Student: The target is a DUF6894 domain-containing protein from the Rhizobium/Agrobacterium group: MPSYYFHVRSSGLRYDDKEGSELKNNDAALSEAEMSAREVSADRLRRGLPNDEALFEVQDASGSLVGTVPFPRMSG
The starting nanobody, numbered sequentially along its chain, is: QVQLVETGGGLVQAGGSLRLSCAASGSDSMIFTTGWFRQAPGKEREFVATINLIFGRTYYADSVKGRFTISRDNGKNMVYLQMHSLKPEDTAIYYCAAARGLDPTDAGDFDYWGQGTQVTVSS

Backbone model:
Amino acid sequence: MPSYYFHVRSSGLRYDDKEGSELKNNDAALSEAEMSAREVSADRLRRGLPNDEALFEVQDASGSLVGTVPFPRMSG
Amino acid sequence: QVQLVETGGGLVQAGGSLRLSCAASGSDSMIFTTGWFRQAPGKEREFVATINLIFGRTYYADSVKGRFTISRDNGKNMVYLQMHSLKPEDTAIYYCAAARGLDPTDAGDFDYWGQGTQVTVSS
């Protein structure tokens, strides 16, 4: 299965996903990113953390951009 | 600012089991990795296990694979290290650590550290 990388950008900083995940195709990678972004924002809410703006930059193994997925706002 | 508090350390006979817990509190929204390190007297602090809080990926030092399991508690700020088949060479102070970013395994990449909990394994 192809590898995809879910780099995180926030406030001008980038945190590289060095290990990546093996997923079926680009659509599966974007779906994984959407699910994970939602879970991170839910975690922040449960833990009382700020919901800072952040997004995934999803890349394939060649480094090509597959898409970007923002972390959703989860305000109460 | 993140505080990490370890619990669950103690004295156990070889072959026994312990579960360490790490409670995190604070306000750093960019903590994406939590892990455990250990330090025996006269030795450098060594990597034990990490869990990626975004994707749930886990990594283990070779010396503990198959015996230790790292996990987290969804909905609470808790990370656990379940230790089985303990050996005298597992005797150490165990530290919980948290990092901004993804997948670090070097102690120098961790931003927050707990005070440690002693694990002693007798023969």
């Amino acid at each position: 299965m192809p590898s995809y990388y879910f780099h995180v950008r926030s406030s001008g900083l980038r945190y590289d996903d060095k290990e990546g995940s093996e997923l079926k195709n680009n659509d599966a990678a974007l779906s994984e990113a959407e699910m994970s972004a939602r879970e991170v924002s839910a975690d922040r809410l449960r833990r009382g953390l700020p919901n800072d703006e952040a997004l995934f930059e999803v890349q394939d193994a060649s480094g090509s951009l597959v898409g970007t997925v923002p972390f959703p706002r989860m305000s109460g | 600012q993140v505080q990490l508090v370890e619990t669950g350390g103690g004295l156990v006979q070889a072959g026994g089991s312990l579960r360490l817990s790490c409670a995190a509190s604070g306000s750093d929204s960019m903590i994406f990795t939590t892990g455990w390190f250990r330090q025996a007297p006269g030795k450098e602090r060594e990597f034990v296990a990490t869990i990626n809080l975004i994707f749930g990926r886990t990594y283990y030092a070779d010396s503990v694979k198959g015996r230790f399991t790292i996990s987290r508690d969804n909905g609470k700020n808790m990370v656990y290290l379940q230790m089985h088949s303990l050996k005298p060479e597992d005797t150490a102070i165990y530290y919980c650590a948290a990092a901004r970013g993804l997948d670090p395994t070097d102690a120098g990449d961790f931003d927050y550290w707990g005070q440690g909990t002693q694990v002693t394994v007798s023969s």
Where do they meet?

Tutor: The site spans the target's strands, a helix and nearby loops. The binder's CDR2 rests I54 and F55 against target F6, S36, V40 and F56, while its R57 forms a salt bridge with target D17. CDR1 reaches target Y15 and R44, and CDR3 lies by target D17 and E19. All structures and outcomes here are computed, not measured.

Student: In the first trial, would F55L/D106E leave binding unaffected?

Tutor: No, predicted binding drops. Binder F55 packs against target F6, S36 and F56, whereas the smaller leucine keeps only F6. Position 106 has no steady contact either way. Lost packing may be responsible, though other binder residues gain contacts and neither substitution is tested alone.

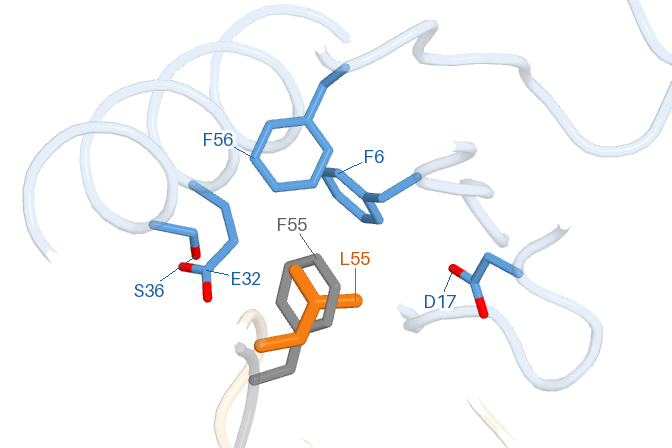
F55L near target F6, S36 and F56, with the old side chain gray, the new one orange and target residues blue. Throughout, dashed lines are the polar contacts of just the one model drawn; only those that persist from model to model count as bonds in the text.

Student: Is S29E/P104V/T105R a favourable change?

Tutor: Yes, it is predicted to be strongly favourable, and becomes the best design so far. In CDR3, R105 forms a salt bridge with target E19, where threonine had no steady contact; position 104 stays uninvolved. In CDR1, E29 gives up serine's contacts with target P50 and D52 and only grazes R44. Binder D28 takes over the backbone hydrogen bond to R44 and the packing on P50, while binder M30 shifts from target S10 and Y15 to R44. The new charge pair, the rearranged loop or both could explain the gain.

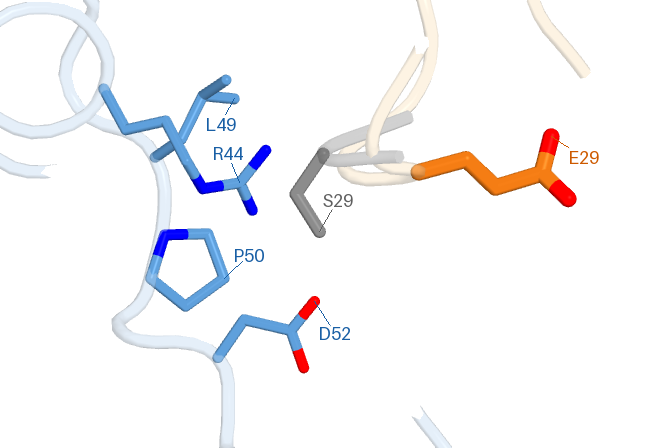
S29E beside target R44, L49, P50 and D52.

Student: Does the T34V/A99V/G108S variant lose affinity?

Tutor: No, predicted affinity is about the same, and it is not kept. None of these positions steadily touches the target, before or after. Binder R100 gains hydrogen bonds to target S10 and Y15, with no evident benefit.

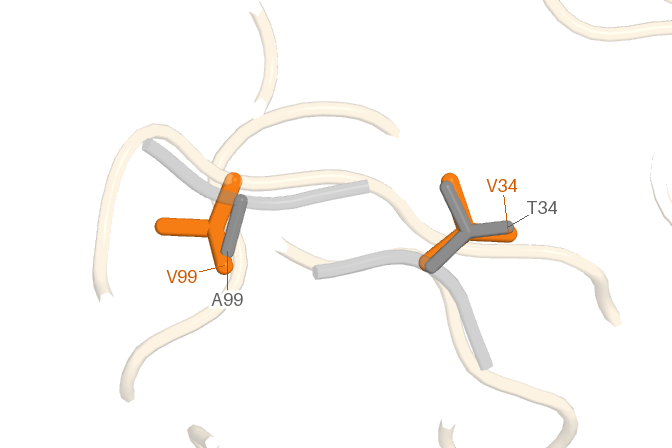
T34V and A99V, with no target residue close enough to be drawn.

Student: What happens if we go with S27A/F32L/F55L?

Tutor: Predicted binding gets much weaker. Position 27 just brushes target L49 either way. Binder L32 keeps target Y15 but loses V8, and L55 keeps target F6 and F56 but loses E32 and S36. Binder D28 and M30 also lose contacts with target R44. Shrinking two aromatic side chains together may loosen the fit.

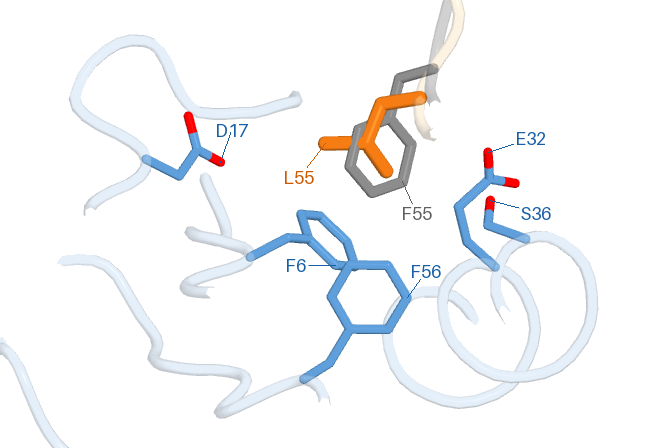
F55L among target F6, E32, S36 and F56.

Student: Would D28E/F55Y leave binding unaffected?

Tutor: No, predicted binding falls sharply, and the model cannot place the binder reliably, so only the old contacts can guide us. Binder D28 holds CDR1 against target R44 and P50, and a longer side chain might disturb that. Tyrosine adds a hydroxyl that may sit poorly by the target's F6 and F56 rings.

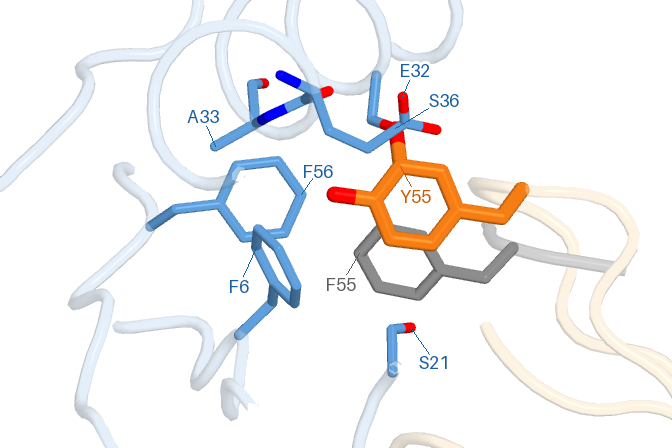
F55Y near target F6, E32, S36 and F56.

Student: Is S27R/F32V/R105I favourable?

Tutor: No, it is predicted to be very unfavourable, with no trustworthy pose. Isoleucine cannot replace binder R105's salt bridge to target E19, and valine has less reach than the F32 ring that covers target V8 and Y15. The glancing contact of binder S27 with target L49 says little about arginine there.

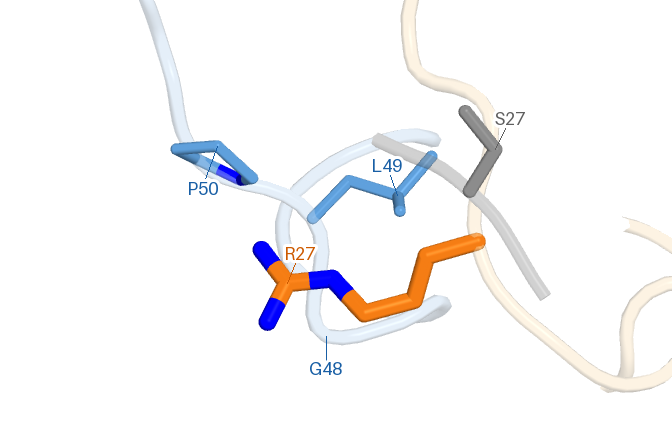
S27R beside target G48, L49 and P50.

Student: Does F32V/R57Q/L102M lose affinity?

Tutor: Yes, much of it in the prediction, and the binder's placement is uncertain. Besides pairing with target D17, binder R57 hydrogen-bonds to target S21 and the G20 backbone. Glutamine is shorter and uncharged, so it probably cannot do all that. The other substitutions alter two side chains that pack on target Y15.

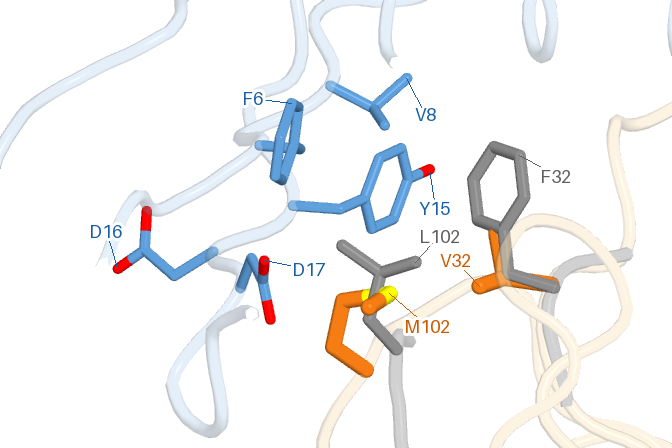
L102M and F32V, laid onto the earlier design's pose, near target V8, Y15 and D17.

Student: What happens with T33S/F55L/G108S?

Tutor: Predicted binding improves, making this the best design so far. Binder L55 retains target F6 and F56 while giving up E32 and S36, and positions 33 and 108 make no steady contact. The contacts don't explain the gain. F55L also appears in two weaker variants, so its company seems to matter; here it keeps both aromatic partners and binder F32 is intact.

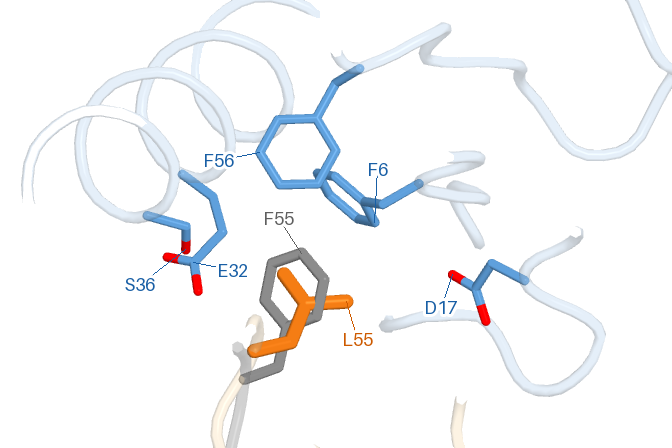
F55L with target F6, E32, S36 and F56.

Student: Would M30H/R57H/R100M leave binding unaffected?

Tutor: No, predicted binding drops steeply, and no dependable pose emerges. Binder M30 now packs on target D52, A54 and F71, and binder R100 on target Y15; both contacts are put at risk. Histidine at 57 is short and mostly neutral, probably a poor stand-in for arginine opposite target D17.

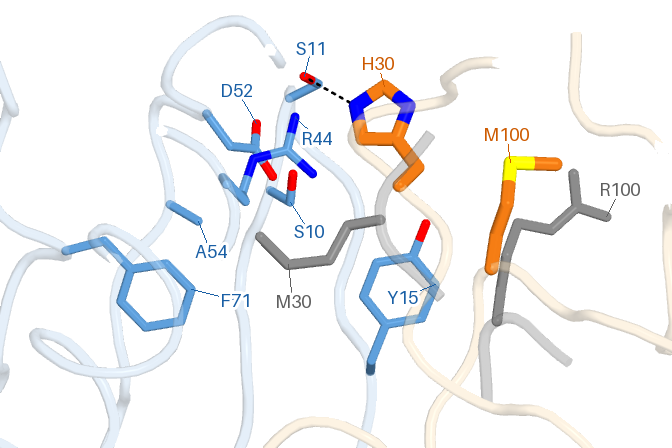
M30H and R100M near target Y15, D52, A54 and F71.

Student: Is S27F/D28M/L55H a favourable change?

Tutor: No, it is computed to be far worse, with the pose unresolved. Binder S27 has no steady contact to lose. D28M removes a negative charge near target R44, and L55H brings a polar ring to target F6 and F56, which plausibly prefer a hydrocarbon partner.

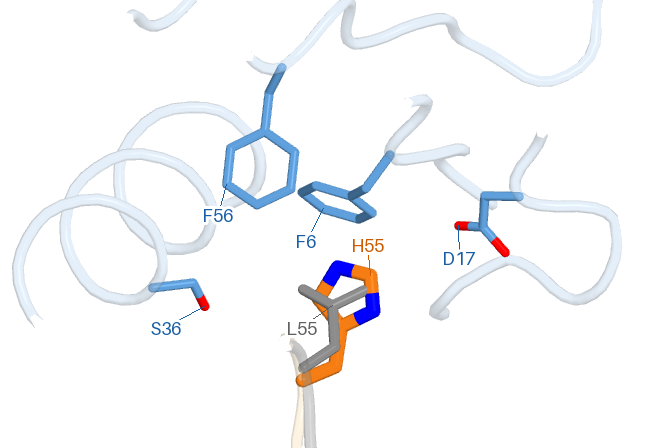
L55H, laid onto the earlier design's pose, near target F6 and F56.

Student: Does A99V/D111A lose affinity?

Tutor: No, it gains predicted affinity and becomes the best design so far. Neither CDR3 position steadily contacts the target, but binder R100 gains a hydrogen bond to target S10. That bond and A99V both appear in the earlier neutral trial, so neither clearly explains the gain. Removing D111's charge might help indirectly, but that is not isolated.

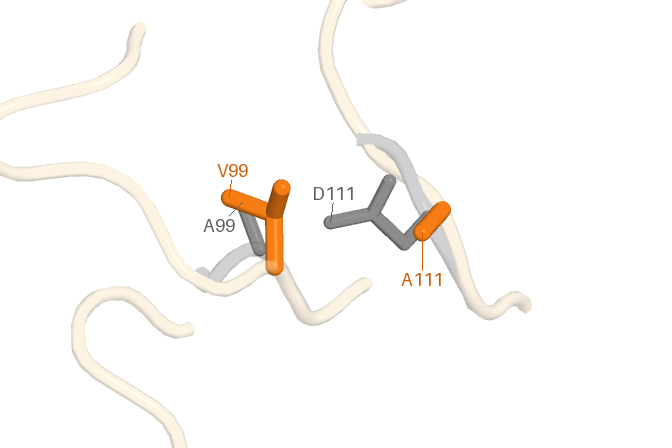
A99V and D111A, with no target residue near enough to be shown.

Student: What happens if we choose L55F/L102F/D103N?

Tutor: Predicted binding gets far weaker, and the model finds no convincing arrangement. Binder D103 lies near the like-charged target D17, so asparagine looks reasonable. But binder L102 fits against target V8, Y15 and D17, and L55 against target F6 and F56. Two bigger side chains may crowd that surface, hiding any benefit from removing the charge.

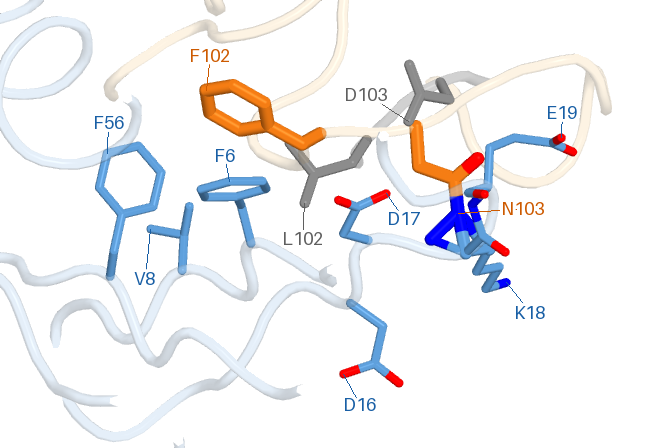
L102F and D103N near target V8, D17 and E19.

Student: Would F32R/L55Q/R105L leave binding unaffected?

Tutor: No, expected binding falls a long way, and the pose is unreliable. Polar side chains replace the binder's hydrophobic cover for target V8, Y15, F6 and F56, while a hydrophobic one replaces the partner of target E19. Each looks mismatched, though their effects cannot be separated.

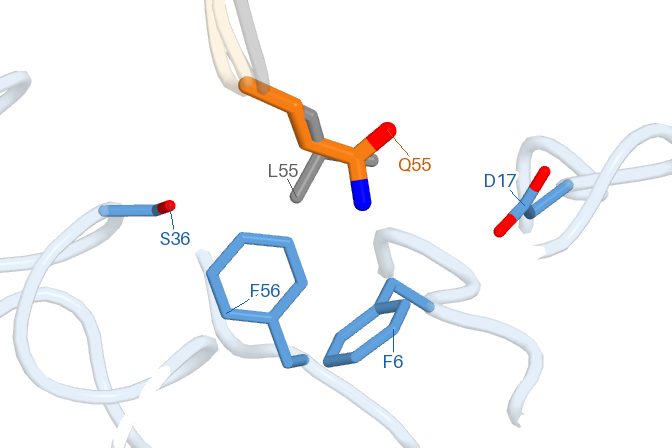
L55Q, laid onto the earlier design's pose, beside target F6 and F56.

Student: Is D28W/M30R/L102R favourable?

Tutor: No, the prediction is strongly unfavourable and leaves the binder's position in doubt. Binder D28 and M30 both contact target R44, so losing an acid and adding an arginine could create repulsion, and tryptophan is bulky beside target L49 and P50. Arginine at 102 might pair with target D17, but suits target V8 less well than leucine.

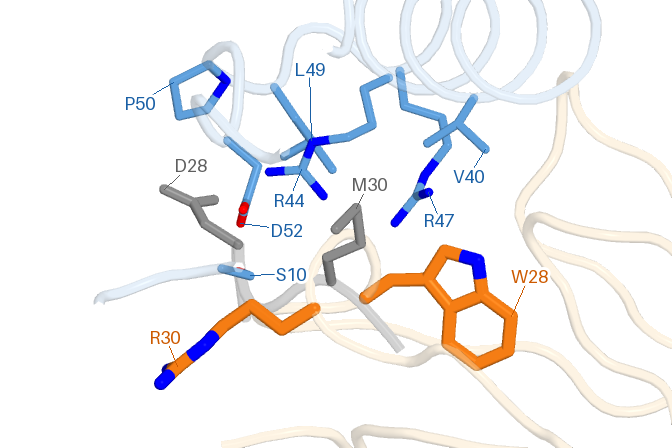
M30R and D28W, laid onto the earlier design's pose, near target R44, L49, P50 and D52.

Student: Does I54V/L55Y lose affinity?

Tutor: Yes, the predicted loss is large, with no reliable placement. Binder I54 packs on target V40 and F56, and valine offers one carbon less. Tyrosine at 55 now appears in two much weaker variants, consistent with a poor fit by target F6 and F56, though it never comes alone.

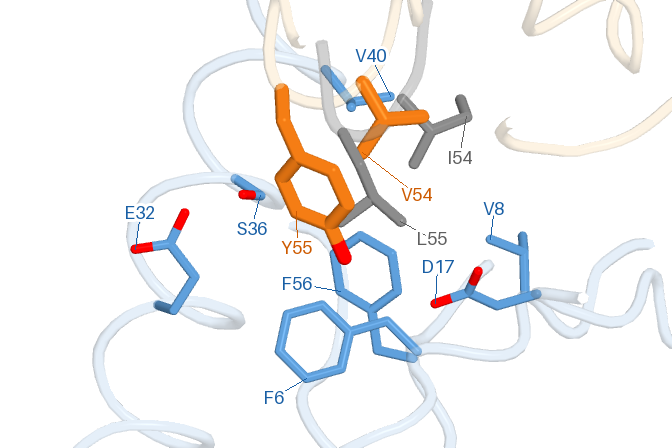
I54V and L55Y near target F6, V40 and F56.

Student: What happens with M30A/L55F?

Tutor: Predicted binding gets weaker. Binder A30 packs on target D52 and makes a backbone hydrogen bond to it, but loses methionine's reach to target R44 and F71. F55 regains target S36, while binder L102 loses target V8 and Y15. Lost packing on these two fronts probably outweighs the additions.

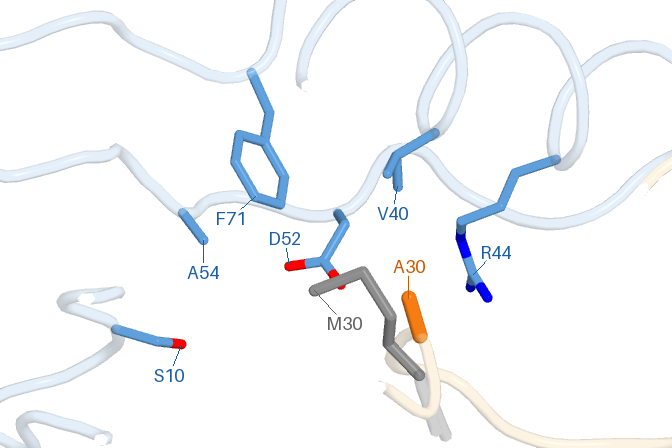
M30A near target R44, D52 and F71.

Student: Would M30S/L102K/R105K leave binding unaffected?

Tutor: No, predicted binding drops greatly, and the pose cannot be trusted. Serine lacks binder M30's reach to target F71, and lysine at 102 brings charge to target V8 and Y15. R105K keeps a positive charge for target E19, so it may be the mildest of these substitutions.

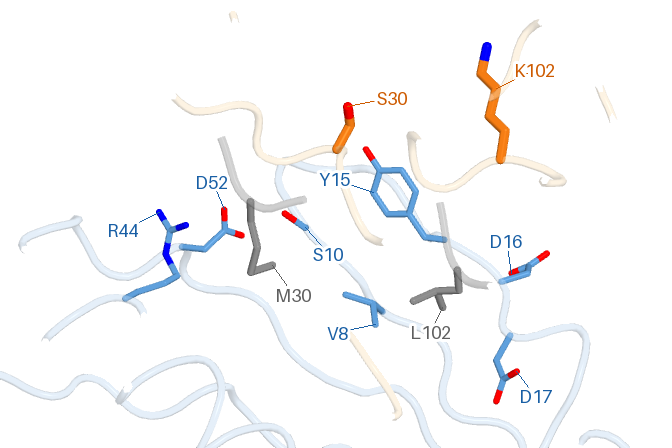
L102K and M30S, laid onto the earlier design's pose, near target V8, Y15, D17, R44 and D52.

Student: Which design is best overall?

Tutor: The one carrying S29E/P104V/T105R, T33S/F55L/G108S and A99V/D111A. It is predicted to bind far better than the start, with a confidently modelled interface: QVQLVETGGGLVQAGGSLRLSCAASGSDEMIFSTGWFRQAPGKEREFVATINLILGRTYYADSVKGRFTISRDNGKNMVYLQMHSLKPEDTAIYYCAAVRGLDVRDASDFAYWGQGTQVTVSS

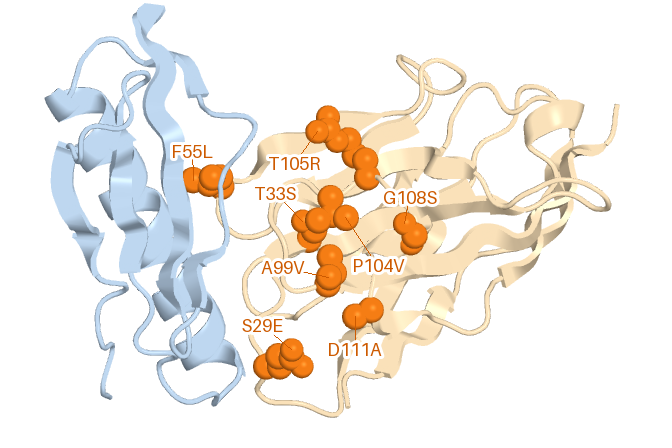
The final complex, with the target pale blue, the binder pale orange and side chains that differ from the start as orange spheres.

Student: What does this target want from a binder?

Tutor: The predictions favour hydrophobic packing flanked by matched charges. On the binder, that means I54 and L55 against target V40, F6 and F56, with phenylalanine at 55 also workable in some designs. F32 and L102 cover target V8 and Y15, and a long, flexible M30 reaches target R44, D52 and F71. Arginines at 57 and 105 meet target D17 and E19, R100 hydrogen-bonds to target S10 and Y15, and D28 holds CDR1 by target R44 and P50.

They disfavour polar or charged side chains at binder positions 32, 55 and 102, shrinking 30 or 32, replacing D28, and losing the arginines at 57 and 105. Since substitutions always come in groups, these preferences are inferences from the combinations tried.